# A helical minibinder against ribosome recycling factor

The target was ribosome recycling factor from Candidatus Wildermuthbacteria, or possibly one domain of it. In bacteria, this protein helps split ribosomes after translation. The site was a surface of strands, loops and short helical stretches, with both aromatic and polar side chains.

Target sequence: MYQEILNRIKPEMERVISFLDAELAKIRAGRVSIALIEDLLIDCYGAKNQLKQVASLSVSGPRTILIQPWDKTMLLNIEKSILSSGLGVNPIVEGDLVKLVFPAPTEDYRRNLAKVLSEKLEAAKVTVRRWREDGWRQIQDGFRQGKIREDDKFRAKDELQKLVDDYNKKIDEKGDRKNREIME

Starting design, a 64-residue minibinder: SEEEFRKLLEEYIEYFSERNKELAREQFESFIEEGSSDSEIRNFLFNLKKGGERYKAEAEAAAQ

Backbone model:
């Protein structure tokens, strides 16, 4: 019966999607978050303190973090500690807060990520195509053995193609979403 | 204890602006939710105390 063939193929298609999701998660454009700096050690009151212990932290823009010390007299200490941290950003003191502006990734780097994305999407589609071919071969074998009627062979082909189209659509949607993330 | 920490929190932020009080309370709850050690919470409270002493001194100077 051809339904058993489709039931064996569908989990393989889901594994393609799961593997693609894992590969796409590795593609990052370097977005900033508080996690980048919150555990940074700051020299305050003669001791090392984590930044989150001495200041309120927030994200102000796509690449900007604001640091507002609980004690404004620590602004200079925080600035100096950030400069010596090897983080690679120059803190800017504005009034009672320190602003960190992280440099954007280069255009060449974004282009490279887009190329990697395209390769991952194509690899996923190749794998889907191979499972389609395997499924069709099993349907044809079932027909030759008399286990699948001729009208069921045509139905199985149509159902297999619909399955393939659904998964190719999922791959395209994931690609479009990641591409927008890279270009942002 | 957590009850004692909350009492100290409110004492130390008394002279903070209302926005900064809110931010301090939010950070305190974050430490509690993460299961932070008593030592980490005491260190956070110590930093609040230092900030609060500055704001208190400023308020007293402005009152003259």

All structures and binding outcomes described here came from prediction, not experiment. Substitutions were made only in the binder, and each mutant was compared with the template, the best design up to that point. At the outset, binder helices 2 and 3 gathered around the target's Trp70, with helix 3 also reaching its Tyr45 and Asp71.

## Helices 2 and 3 across the site

Asn47→Phe replaced a helix 3 residue that hydrogen-bonded to the target's Asn49 and lay against its Gln53 and Val54. What it produced was tighter predicted binding. The ring met target Cys44, Tyr45, Asn49 and Val54, while binder Lys50 gained contact with target Asp71. Covering this largely nonpolar patch was probably worth more than the hydrogen bond. The mutant became the template.

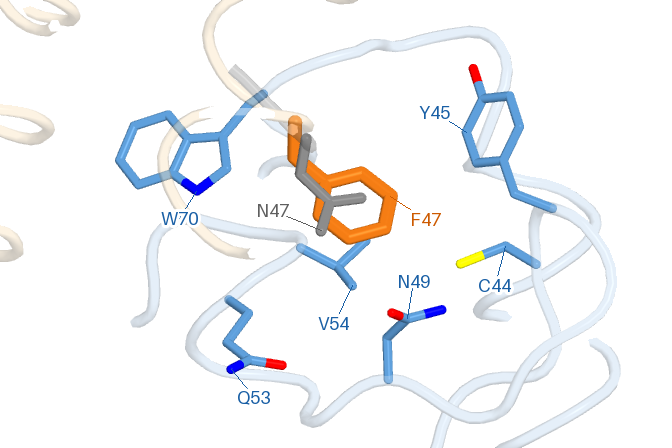
Asn47→Phe near target Cys44, Tyr45, Asn49 and Val54, with the old side chain gray, the new one orange and target residues blue. Each close-up shows one of several predicted models, with close polar atoms joined by dashes; the discussion ignores those that don't recur across predictions.

Phe31→Met + Leu48→Ile changed a helix 2 ring resting on the target's Lys52 and Gln53, and a helix 3 leucine against its Trp70. Versus the template, this mutant was probably the weaker binder. Ile48 still reached Trp70, but Met31 only grazed Gln53. Binder Gln27 gained a hydrogen bond to the backbone of Lys52, while binder Glu34 lost its salt bridge to that lysine. Looser packing there may have been responsible, though neither substitution was tested separately.

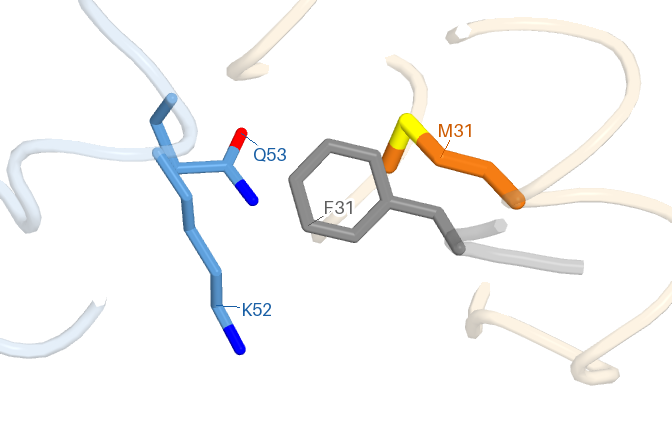
Phe31→Met beside target Lys52 and Gln53.

Leu23→Met + Glu58→Tyr altered a helix 2 contact with the target's Ser56 and Trp70, and a helix 3 salt bridge to its Lys72. The short version: likely much worse binding. No reliable pose emerged, so losing the charge pair and changing the fit against Trp70 both remained possible causes.

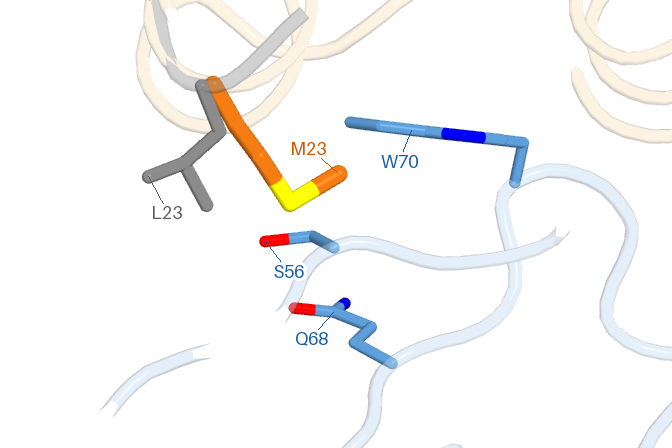
Leu23→Met overlaid on the template's pose, near target Ser56, Gln68 and Trp70.

Lys50→Tyr exchanged a helix 3 side chain lying against the target's Tyr45 and Asp71. All told, the mutant was predicted to bind more weakly. The tyrosine hardly reached either residue, suggesting that a flexible, positive side chain better suited this spot beside an aspartate.

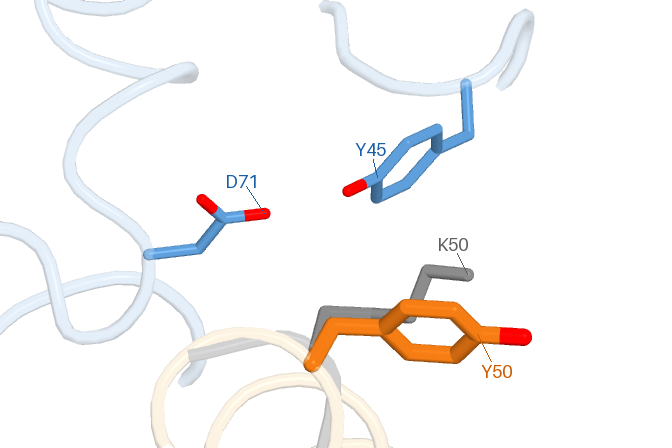
Lys50→Tyr with target Tyr45 and Asp71.

Asn43→Gln + Phe47→Trp enlarged two helix 3 residues: an asparagine hydrogen-bonded to the target's Asn49 and Gln53, and the ring on its Cys44 and Val54 patch. This mutant was expected to bind about as tightly as the template. Gln43 kept only the bond to Gln53, while Trp47 bonded to Asn49 and extended to target Trp70, Asp71 and Met74. Binder residues 46, 47 and 50 all left target Tyr45, so gains and losses may have cancelled. The template was kept.

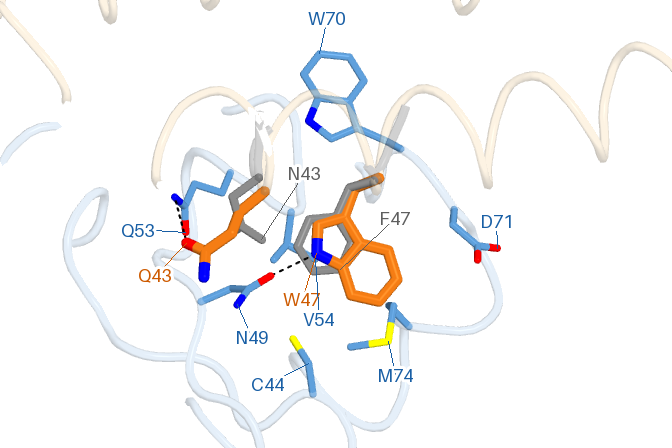
Asn43→Gln + Phe47→Trp among target Cys44, Asn49, Gln53, Val54, Trp70 and Met74.

## The aromatic residues of helix 3

Phe46→Lys put a charge in place of a ring that leaned on the target's Tyr45. The mutant was a far weaker predicted binder than the template. It had no dependable pose to inspect, but a charged group may have been unwelcome at this edge of the nonpolar patch.

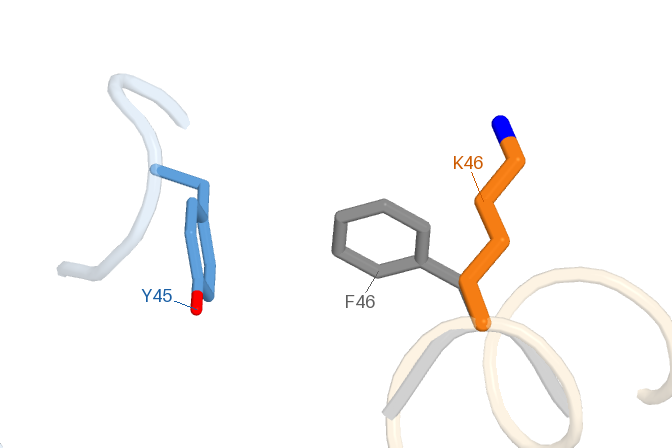
Phe46→Lys overlaid on the template's pose, beside target Tyr45.

Phe44→Gln removed a ring set against the target's Gln53 and Trp70. The result was much weaker predicted binding, and the binder could not be placed with confidence. A polar amide presumably could not replace the broad nonpolar surface next to the tryptophan.

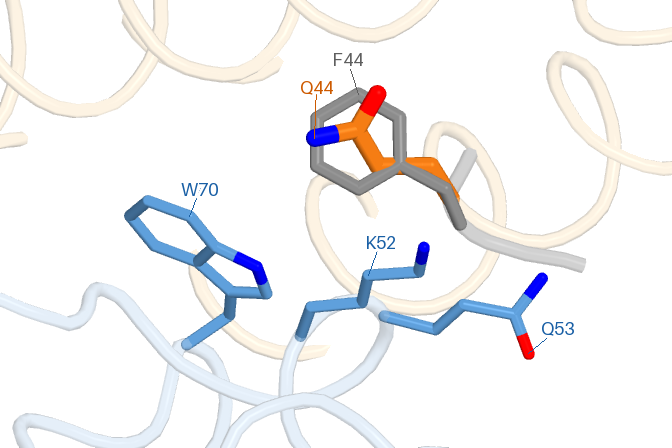
Phe44→Gln near target Lys52, Gln53 and Trp70.

Phe46→Ile + Tyr55→Leu replaced the ring on the target's Tyr45 and another that only brushed its Trp70. Against the template, this was probably by far the weaker binder. Its pose was uncertain. Isoleucine branches close to the backbone and might have suited the helix poorly, but its effect could not be separated from that of Leu55.

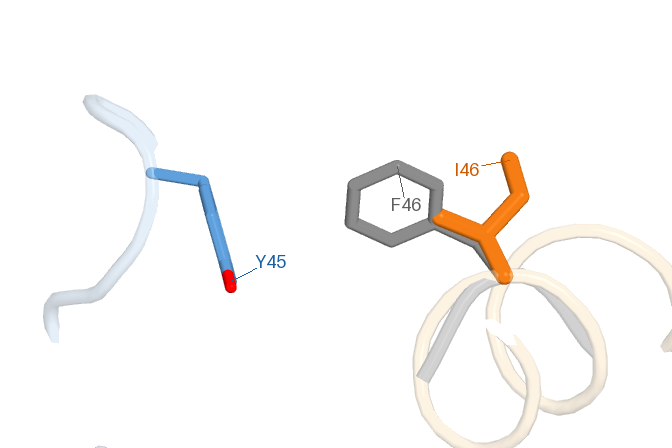
Phe46→Ile overlaid on the template's pose, next to target Tyr45.

## Helix 1 and the polar residues of helix 2

Gln27→Glu added negative charge, with little change of shape, to a side chain lying on the target's Trp70. In short, binding was likely much worse. No trustworthy pose was found. The cost of partly burying a carboxylate against the tryptophan was a plausible explanation.

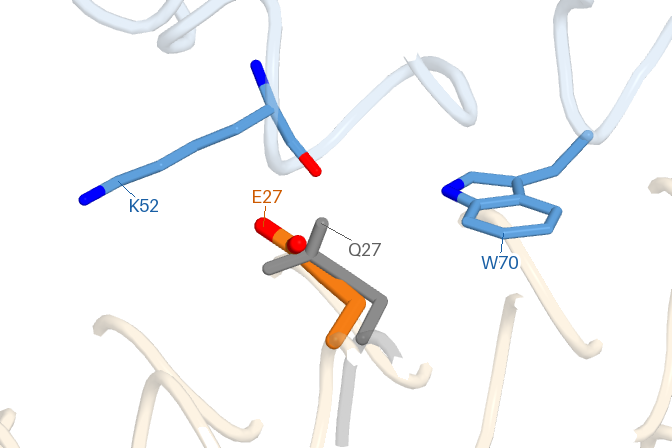
Gln27→Glu with target Lys52 and Trp70.

Glu34→Asp shortened the binder's salt-bridge partner for target Lys52. Overall, the mutant was computed to bind more weakly. Its placement was unreliable, but since the charge was unchanged, the loss suggested that reach mattered here.

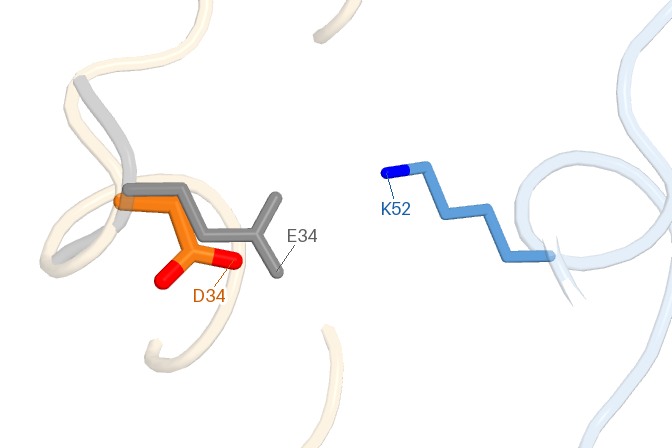
Glu34→Asp beside target Lys52.

Phe5→Met changed a helix 1 residue with no consistent target contact. Taken alone, it gave a mutant predicted to bind more tightly than the template. The methionine made no lasting contact either, so the interface did not explain the gain. This substitution joined Phe47 in the template.

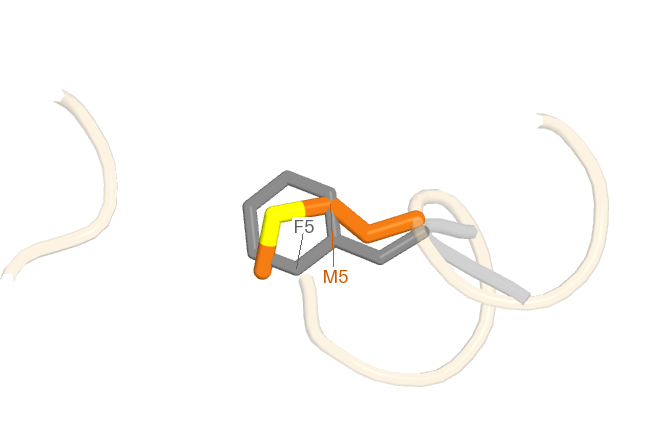
Phe5→Met, with no target residue near enough to be drawn.

## Around the target's Trp70 and Tyr45

Phe44→Lys + Glu58→Ile removed both the ring against the target's Gln53 and Trp70 and the salt bridge to its Lys72. The mutant was a much weaker predicted binder than the template and had no convincing pose. The result agreed with the earlier loss from Gln44, although Ile58 could also have contributed.

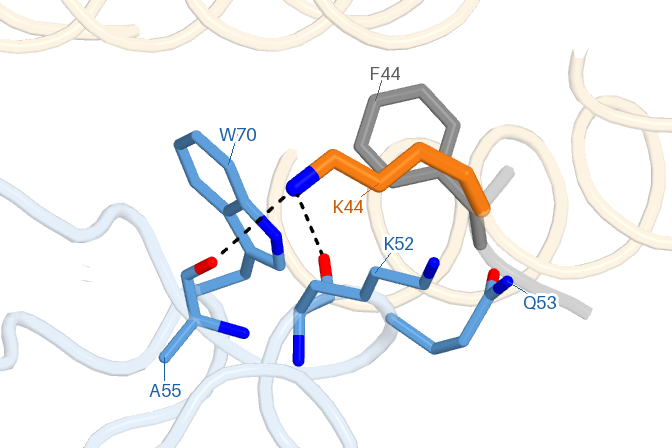
Phe44→Lys near target Lys52, Gln53 and Trp70.

Phe47→Tyr added a hydroxyl to a ring that, in this template, touched the target's Cys44, Tyr45, Asn49, Val54, Trp70 and Met74. What it produced was far weaker predicted binding. Tyr47 hydrogen-bonded to Asn49, but both it and binder Phe46 lost Tyr45, and binder Arg54 lost its salt bridge to target Asp71 while lying close to the positive Lys72. Trp47 had also bonded to Asn49 and left Tyr45 in a mutant that held level, so the disturbed charge pairing was perhaps the more telling difference.

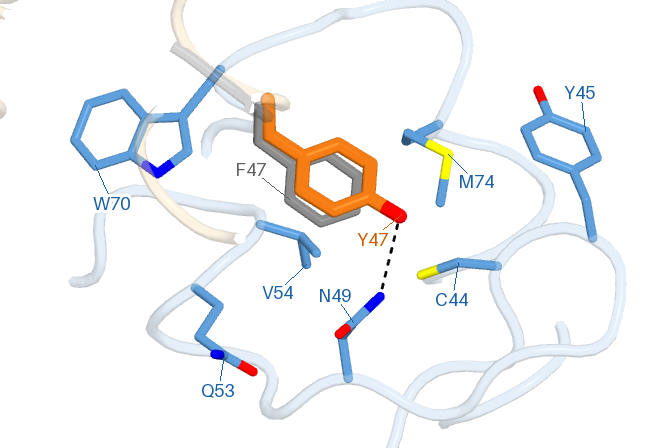
Phe47→Tyr among target Cys44, Tyr45, Asn49, Val54, Trp70 and Met74.

Ala24→Phe enlarged a small helix 2 residue directly against the target's Trp70. Versus the template, this mutant was probably much the weaker binder. No pose could be trusted, but the ring may have crowded the space that the tryptophan occupied.

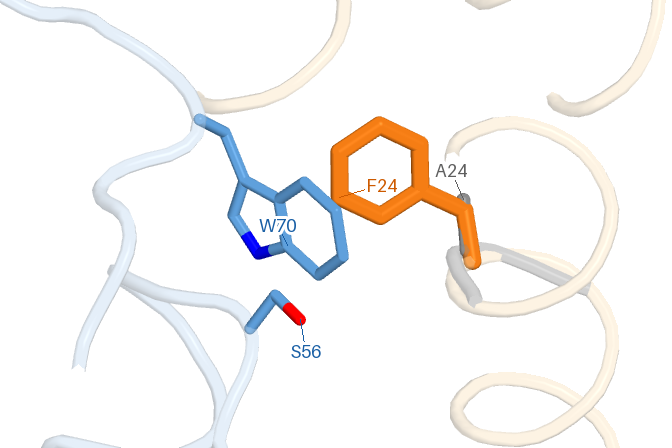
Ala24→Phe overlaid on the template's pose, by target Ser56 and Trp70.

Asn20→Met + Tyr55→Arg changed two residues with only glancing contacts, the first from helix 2 to the target's Gln68 and Trp70, the second from helix 3 to Trp70. The short version: likely better binding. Met20 settled against both of its neighbors, and Arg55 hydrogen-bonded to the backbone of Trp70. Either long side chain, or both, could have helped by closing a gap. The pair was carried into the template.

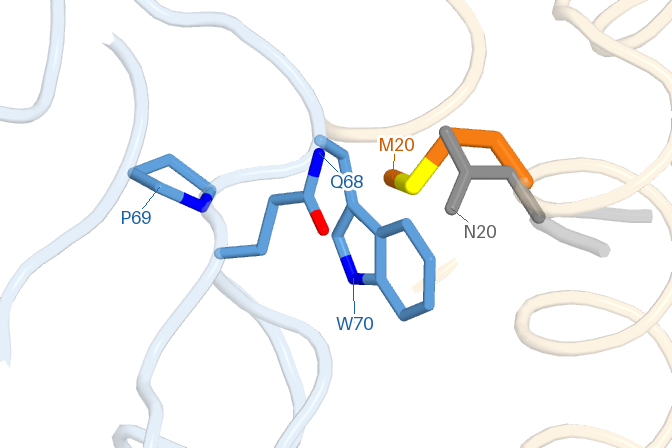
Asn20→Met with target Gln68, Pro69 and Trp70.

Phe44→Trp + Lys50→Leu enlarged the ring on the target's Gln53 and Trp70 and removed the charge beside its Asp71. All told, the mutant was predicted to bind more weakly. Trp44 kept both contacts, and Leu50 touched target Tyr45 and Asp71. Binder Phe16 gained Trp70, but binder Leu23 and Gln27 lost it, and binder Phe31 left target Lys52. The larger ring may have displaced helix 2, though losing Lys50 had been costly before.

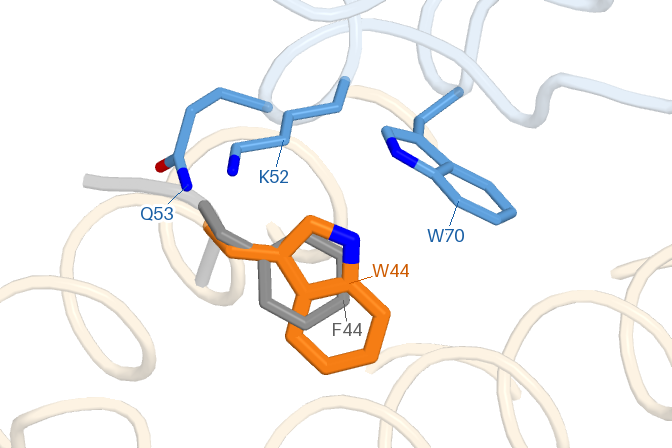
Phe44→Trp near target Lys52, Gln53 and Trp70.

Phe46→Met replaced the ring on the target's Tyr45 with a flexible nonpolar chain. On its own, it was expected to leave binding about level with the template. Met46 held no consistent target contact, binder Phe47 traded Tyr45 for Trp70, and binder Asn43 lost target Gln53. The aromatic contact at position 46 therefore seemed dispensable, and its loss alone did not explain the Lys46 and Ile46 mutants. The template stayed unchanged.

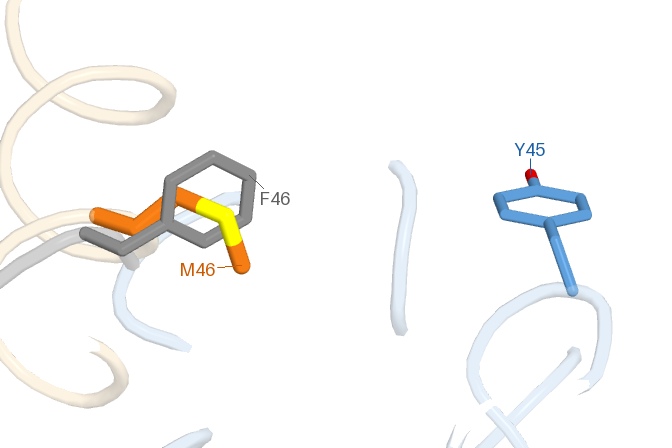
Phe46→Met beside target Tyr45.

## The interface as a whole

The best design carried Phe5→Met + Asn20→Met + Asn47→Phe + Tyr55→Arg. It was predicted to bind far better than the starting design, with a confidently modelled interface.

Final sequence: SEEEMRKLLEEYIEYFSERMKELAREQFESFIEEGSSDSEIRNFLFFLKKGGERRKAEAEAAAQ

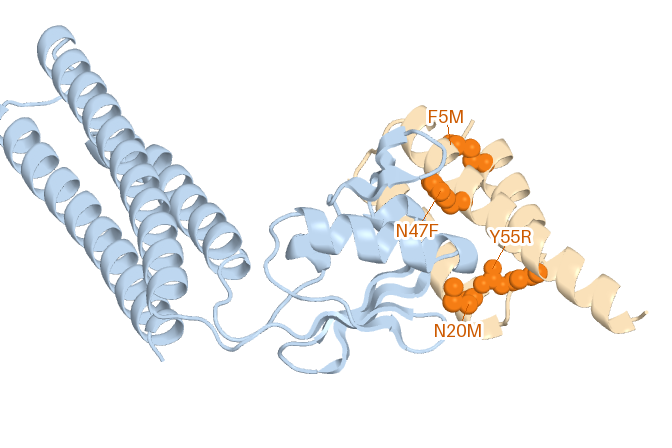
The final complex, with the target pale blue, the binder pale orange and side chains that differ from the start shown as orange spheres.

The predictions favored a close, uncharged enclosure for the target's Trp70, formed by binder Met20, Leu23, Ala24, Gln27, Phe44 and Leu48, with Arg55 bonding to its backbone. Position 24 did best small, 27 neutral and 44 as phenylalanine. Over the target's Cys44 and Val54, they favored phenylalanine at binder position 47, with tryptophan tolerated alongside Gln43. Position 46 accepted phenylalanine or methionine. Met5 was preferred for reasons the contacts did not reveal.

At the rim, the favored design used long, complementary charges: binder Glu34 for target Lys52, Lys50 and Arg54 near target Asp71, and Glu58 for target Lys72. It also kept binder Phe31 against target Lys52. The evidence for Phe31 and Glu58, like that for Met20 and Arg55, came only from paired substitutions. The changes to avoid, by these predictions, were bulk at 24, negative charge at 27, a shorter acid at 34, a polar side chain at 44, lysine at 46 and tyrosine at 47 or 50.